# Substitutions in a minibinder against a methyltransferase domain protein

The target was a methyltransferase type 11 domain-containing protein from Alphaproteobacteria.

Target sequence: MRPDVIDLRKFYHTRLGVAVRKALVRKIRHIWPDISNFRLLGLGYATPYLYPFRSETERAIALMPAQQGVIHWPHGGPSLVGLCDEAGLPLADSSIDRVILVHGLENTRVADDMLQEIWRILTSSGKLLVVVPGRRGMWSRLENTPFGYGYPYSDRQLRRVLQTNMFTYGEVHGALYFPPSGTRINLRLAQFLENLGEKWWPLFSGVRFIEAEKQIYAIPEVPQKRKRLRPVIAPAARPIGANTTGAEKLNRSRIDK

Starting binder sequence: SLEMEIPVRIDDKPTRLVMAFEEDGKPVIVDQVMYRDGDVPVVSARLAAGTERAVDHVEVQVGDEPFQTVPIDQTSEFPAGPSDNQTLRVRVDD

Folding the sequences together gives this model.
Amino acid sequence: MRPDVIDLRKFYHTRLGVAVRKALVRKIRHIWPDISNFRLLGLGYATPYLYPFRSETERAIALMPAQQGVIHWPHGGPSLVGLCDEAGLPLADSSIDRVILVHGLENTRVADDMLQEIWRILTSSGKLLVVVPGRRGMWSRLENTPFGYGYPYSDRQLRRVLQTNMFTYGEVHGALYFPPSGTRINLRLAQFLENLGEKWWPLFSGVRFIEAEKQIYAIPEVPQKRKRLRPVIAPAARPIGANTTGAEKLNRSRIDK
Amino acid sequence: SLEMEIPVRIDDKPTRLVMAFEEDGKPVIVDQVMYRDGDVPVVSARLAAGTERAVDHVEVQVGDEPFQTVPIDQTSEFPAGPSDNQTLRVRVDD
Repeated sequence: MRPDVIDLRKFYHTRLGVAVRKALVRKIRHIWPDISNFRLLGLGYATPYLYPFRSETERAIALMPAQQGVIHWPHGGPSLVGLCDEAGLPLADSSIDRVILVHGLENTRVADDMLQEIWRILTSSGKLLVVVPGRRGMWSRLENTPFGYGYPYSDRQLRRVLQTNMFTYGEVHGALYFPPSGTRINLRLAQFLENLGEKWWPLFSGVRFIEAEKQIYAIPEVPQKRKRLRPVIAPAARPIGANTTGAEKLNRSRIDK
Repeated sequence: SLEMEIPVRIDDKPTRLVMAFEEDGKPVIVDQVMYRDGDVPVVSARLAAGTERAVDHVEVQVGDEPFQTVPIDQTSEFPAGPSDNQTLRVRVDD
């Protein structure tokens, strides 16, 4: 299930949403201290994170997935936002230097196609910054914020999906170590909790950031793989099954509150 | 005027781009389809649901050619460049 654009906009106008934006912008700026004169794309629902970079970049534009919806951005100025099919971006090859992907990868059913399109539109030295809810954090476990929706990637899964789609990747970073609560005391302590969690519990962040670069090789991909992972056996197979005492699993899932 | 500039790919496969503009605080949602018929870039535009201020045309520039008027609900042809990769500029006058 994917949050729609109205719900996302409402969240970022709440006190909690403002605190989230501040924490993530601080981390994004740490990862990208200077992107002057680059062409910047925000994909997914990334507009809250483009504002700090608008004056330094050559151009900052946003594309929102069709199933999410689109709203005008920025307020009071020329439109810098469009609606698109995430599996077929309307952008020219090698036309974008930096992509920020937020509320996108974890919510799409076509992650491979999306990443391949991002690969296509990036310049040879271009970089992608992916932001997803973290599997080990509190935010992905609760549906009271947009970060509780979609697939909560582990770091390993995130690296794998990038590598499979011809990206090389850097270090994984975290943010949102404070709880997903709009209470005043939580928000007053947000920066302190961010510093504390990053130092002592770095893997338990609400979101994970990973920077990726375009892997540009003249390598014949298709035959090499043969899609080696031929979905072959994923039969069902899984044997796994045999020990699937289905009843046992059902019994556990029957435990209601 | 309100103008959006975006690097696009216009090839023989239709590509849809819905742009959100704002005029007098009211949304103008323009649904565009772009493709190349042979060597000729083609753009059509219509107003999408959510539009609160109707317009009867948009101004579109493909590449370095001058802006052309693209009437709403009509298809317009543009002078071709040799490349599928173009700069698209769209603006709503008024």

All structures and effects on binding were computational predictions, not measurements.

## 1. L2→I/P7→D/V8→I/A20→K

Under L2→I/P7→D/V8→I/A20→K, the interface was predicted to become weaker than in the starting design, which remained the reference (the best design so far). In that design, binder P7 lay against target L91 and S95 and shared a backbone hydrogen bond with A92, while binder V8 rested on target P90. On the second strand, binder A20 sat against target V70 and H72. Binder L2 only grazed the target.

The mutant could not be placed on the target reliably. Introducing charges at the packed positions 7 and 20 was a plausible cause, but the four substitutions were not separated.

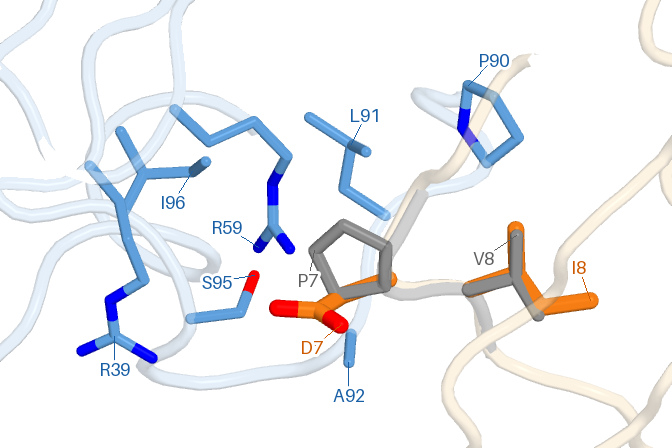
P7→D and V8→I laid onto the reference pose near target P90, L91, A92 and S95, with old side chains gray, new ones orange and target residues blue. Dashes in these pictures mark polar contacts in a single prediction; the text follows the consensus of the predictions, so the two can differ.

## 2. F21→S

The predicted consequence of F21→S was strengthened binding, and the mutant became the reference. On the binder's second strand, F21 had pressed against target S79, whereas serine only brushed target H72 and S79. The binder shifted, and its first strand gained contacts, E3 with target P78 and M4 with target I61. The bulky ring may have held the binder in a less favorable position, so that removing it let the first strand settle.

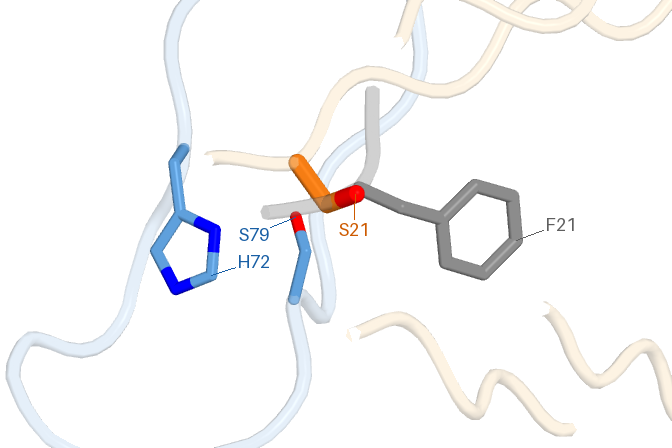
F21→S beside target H72 and S79, with the old binder laid onto the new pose.

## 3. E22→N

E22→N probably impaired binding, according to the prediction, and was not kept. Binder E22, on the second strand, had both leaned on target H72 and formed a backbone hydrogen bond to it. Asparagine kept the bond but lost the packing, perhaps because its shorter side chain covered less of the histidine ring. In the altered pose, binder R9 reached target A92 and binder S21 hydrogen-bonded to target H72, but these gains evidently did not compensate.

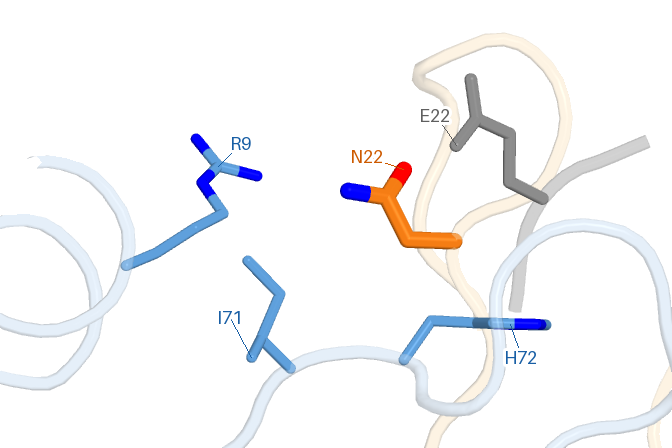
E22→N with target residues R9, I71 and H72.

## 4. F67→W/Q68→R/P82→D/D93→V

For F67→W/Q68→R/P82→D/D93→V, the computed verdict on binding was strongly unfavorable, and the reference stood. Binder Q68 lay in the sixth strand and the other three residues in loops, none in stable contact with the target. No dependable pose emerged for the mutant, so contacts did not explain the loss. An indirect effect on the binder's fold or charge was possible.

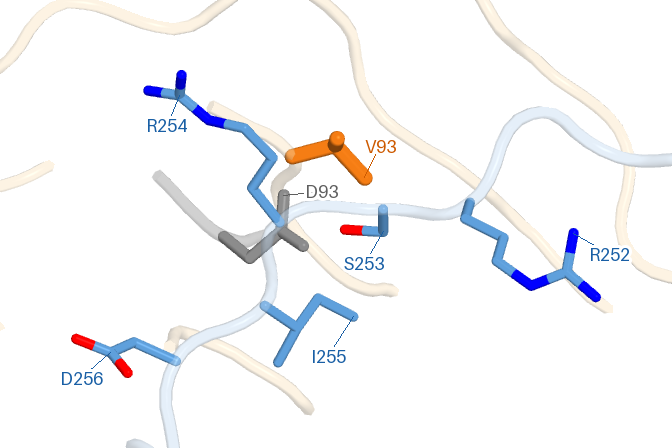
D93→V laid onto the reference pose, with target residues R252 to D256.

## 5. D93→V

The finding for D93→V alone was that predicted binding deteriorated sharply, and the substitution was discarded. Neither aspartate nor valine at this binder loop position held a contact with the target. Nevertheless, the pose moved: binder M4 lost its packing with target I61, and binder E22 its packing with target H72, although binder S21 gained a hydrogen bond to that histidine.

This substitution could therefore have accounted for much of the preceding mutant's loss. How an exchange of acidic for nonpolar character acted from outside the interface remained unclear.

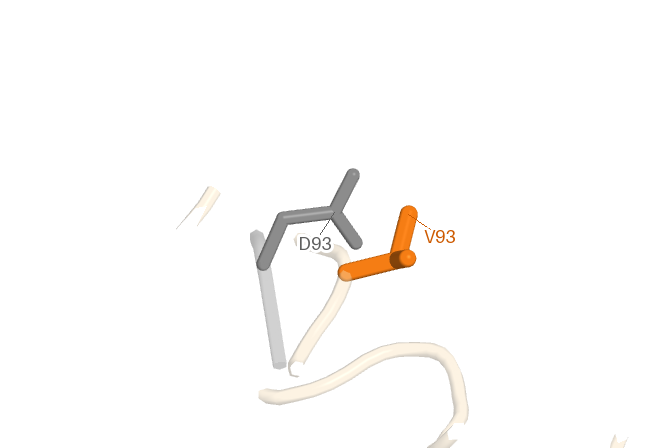
D93→V with the old binder laid onto the new pose and no target residue near enough to be drawn.

## 6. R91→V

In the R91→V mutant, modelled recognition of the target was poorer, and the reference was retained. Position 91, in the binder's eighth strand, made no persistent target contact with either side chain. The pose shifted, but no change in contacts accounted for the result. As at binder position 93, replacing a charged residue with valine was costly even outside the contact surface.

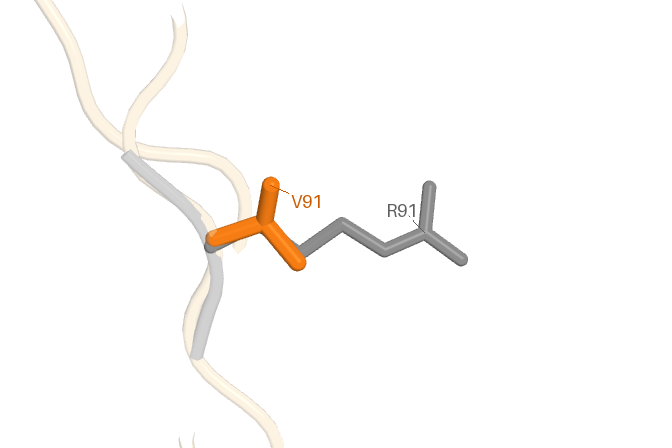
R91→V with the old binder laid onto the new pose and no target residue within drawing range.

## 7. P7→L

Under P7→L, the interface was predicted to become much weaker, and the mutant was set aside. Binder P7 had fitted against target L91 and S95, its backbone hydrogen-bonded to that of target A92. With leucine, no reliable bound arrangement was found.

Because leucine is also nonpolar, hydrophobicity alone appeared insufficient. Proline's compact ring and restricted backbone may have suited this part of the first strand, a reading consistent with the first mutant, which also lacked it.

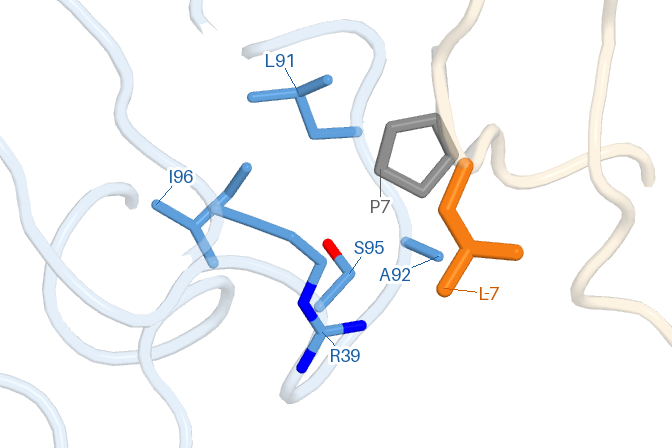
P7→L laid onto the reference pose near target L91, A92, S95 and I96.

## 8. I29→L

The computed consequence of I29→L was strengthened binding, and it joined F21→S in a new reference. In the binder's third strand, I29 had made no lasting target contact, whereas leucine met target I240 in a shifted pose. The two side chains are isomers, but leucine branches farther from the backbone, which may have brought its methyl groups within reach of this nonpolar partner.

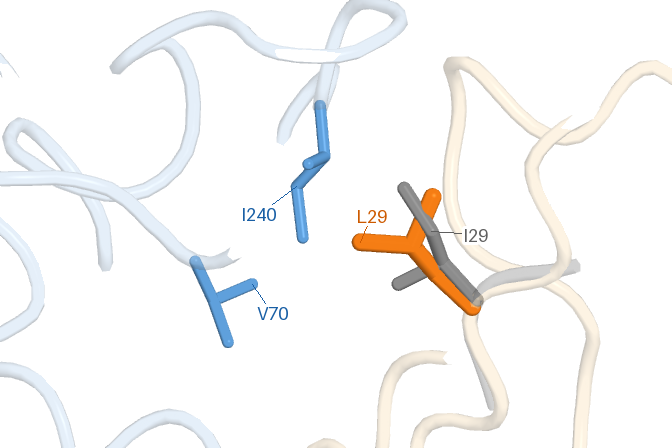
I29→L with target V70 and I240, the old binder laid onto the new pose.

## 9. T15→L/R16→Y/V18→M/A48→F

T15→L/R16→Y/V18→M/A48→F was expected to impair binding severely and was not carried forward. Three substitutions fell on the binder's second strand. There, T15 had rested on target P90, R16 had skimmed target P90, P235 and L250, and V18 had engaged target L83 through both packing and backbone hydrogen bonding. Binder A48 lay in a loop without steady contact.

The mutant had no trustworthy pose. Larger side chains at positions 15 and 18 might have crowded a strand that had to approach closely to pair with the target, although no single substitution could be blamed.

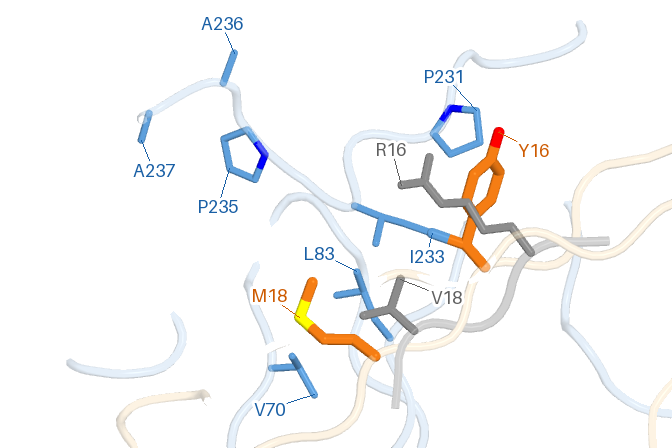
R16→Y and V18→M with target residues including V70, L83 and P235.

## 10. L2→A

For L2→A, the predicted verdict on binding was unfavorable, leaving the reference unchanged. In that reference, binder L2 lay against target S79 at the start of the first strand. Alanine made only glancing contact with target P78, and as the binder moved, its E22 lost the backbone hydrogen bond to target H72. Shortening the side chain seemed to remove a support against this target loop without supplying another.

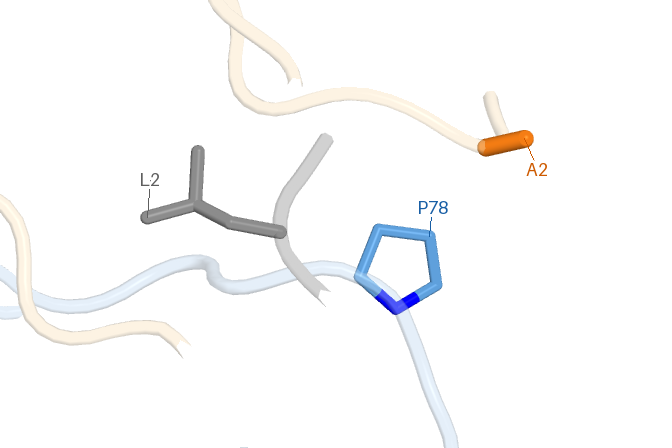
L2→A near target P78, with the old binder laid onto the new pose.

## 11. L2→A/S21→F/P27→D/A49→P

The result for L2→A/S21→F/P27→D/A49→P was that modelled binding deteriorated greatly, so the reference was kept. Binder position 2 lost its contact with target S79, while the restored F21 pressed against that serine again. Binder D27 lightly touched target H72, and binder position 49 gave up a marginal contact with target P239. Binder E22 exchanged its backbone hydrogen bond to target H72 for side-chain bonds to H72 and the backbone of G76.

Alanine at position 2 and phenylalanine at position 21 had each been the poorer option in single comparisons. Both plausibly contributed, but the shares of the four substitutions were unresolved.

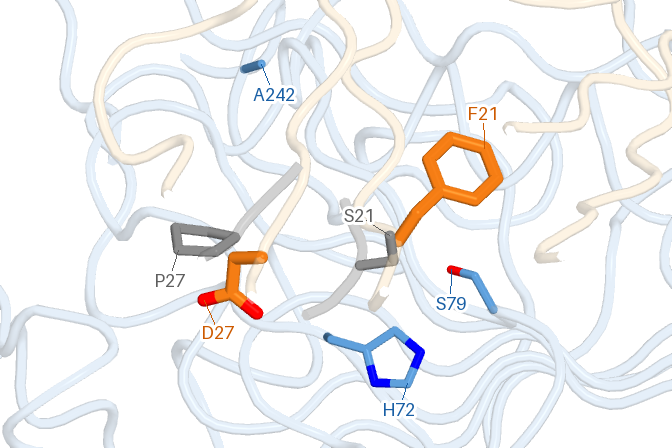
S21→F and P27→D with target H72, S79 and A242.

## 12. L29→R

In the L29→R mutant, predicted recognition of the target was essentially intact, and the reference kept its leucine. Binder L29 had contacted target I240, whereas arginine, in a shifted pose, lay along target V70 and hydrogen-bonded to its backbone. Arginine combines an aliphatic stem with a hydrogen-donating tip, and these interactions apparently offset the lost one. Reaching the target, which isoleucine had not steadily done, seemed to matter more here than polarity.

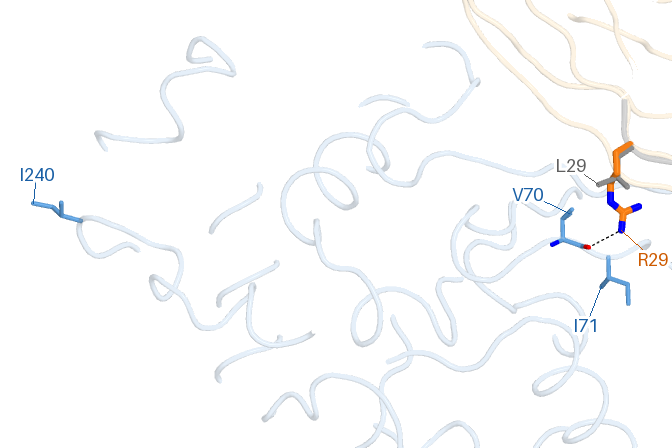
L29→R with target V70, I71 and I240.

## 13. S1→G/L2→A/E3→F/I6→L

Under S1→G/L2→A/E3→F/I6→L, the interface was predicted to become much stronger, and the mutant became the reference. Binder positions 1 and 2 released target S79. Binder F3, replacing a loosely engaged glutamate, packed against target P78 and took over the backbone hydrogen bonding to S79, joined by binder E5. Binder L6 kept isoleucine's contact with target I61 and extended it to L80 and V81, all of which binder M4 relinquished. Binder P7 gained contact with target R59 and I61.

The first strand thus appeared to have slid along the target, setting an aromatic ring against a proline and a leucine into a hydrophobic patch. This could explain why L2→A, detrimental alone, was accommodated: position 2 no longer served as a contact. No substitution could be credited individually.

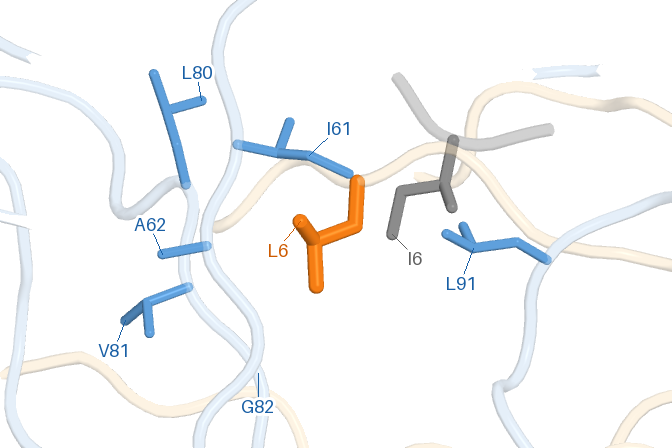
I6→L among target I61, A62, L80, V81, G82 and L91.

## 14. K13→N

The predicted consequence of K13→N was greatly weakened binding, and it was not adopted. Binder K13, in a loop, had no stable target contact, whereas asparagine lay against target R228 and hydrogen-bonded to it. In the altered pose, binder M4, E5 and L6 gained contact with target V81, R59 and L91, respectively. However, binder F3 left target P78, and both F3 and E5 lost their backbone hydrogen bonds to target S79. The new contacts were apparently a poor exchange for that backbone pairing.

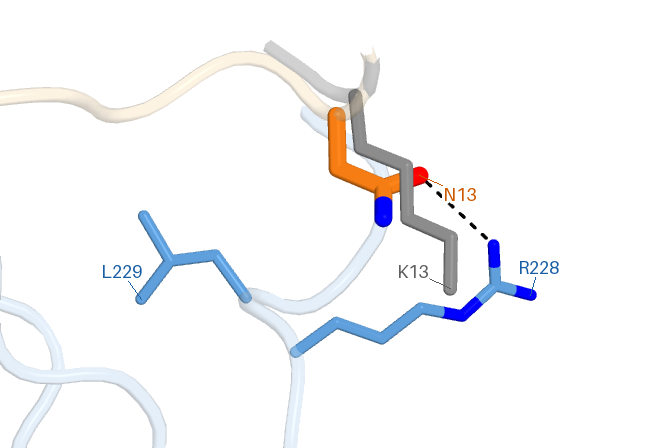
K13→N near target R228 and L229, with the old binder laid onto the new pose.

## The best design and the target's preferences

The best design was mutant 13, which carried S1→G/L2→A/E3→F/I6→L/F21→S/I29→L and was predicted to bind far better than the start, with a confidently modelled interface.

Final binder sequence: GAFMELPVRIDDKPTRLVMASEEDGKPVLVDQVMYRDGDVPVVSARLAAGTERAVDHVEVQVGDEPFQTVPIDQTSEFPAGPSDNQTLRVRVDD

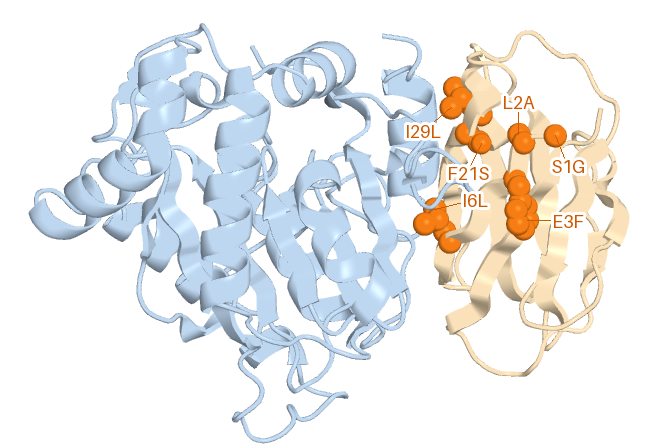
The final complex, with the target pale blue, the binder pale orange and side chains that differ from the start as orange spheres.

The predictions favored an interface carried by the binder's first two strands, combining backbone hydrogen bonds with nonpolar packing. On the first strand, positions 3 and 5 paired with target S79, and position 9 with target P90. The preferred combination placed an aromatic residue at position 3 against target P78, leucine at position 6 on target I61, L80 and V81, and proline at position 7 against target R59, I61 and L91.

On the second strand, the favored design kept T15 and L17 against target P90, V18 paired with target L83, and a small A20 against target V70, although none was tested alone. Beside target H72, the predictions preferred a small serine to phenylalanine at binder position 21, and the longer glutamate to asparagine at position 22. At binder position 29, leucine and arginine served about equally.

The predictions disfavored replacing binder P7, enlarging several second-strand residues together, shortening L2 on its own, and putting valine in place of the charged R91 or D93. They also disfavored K13→N, whose added loop contact came with the loss of the first strand's backbone pairing to target S79.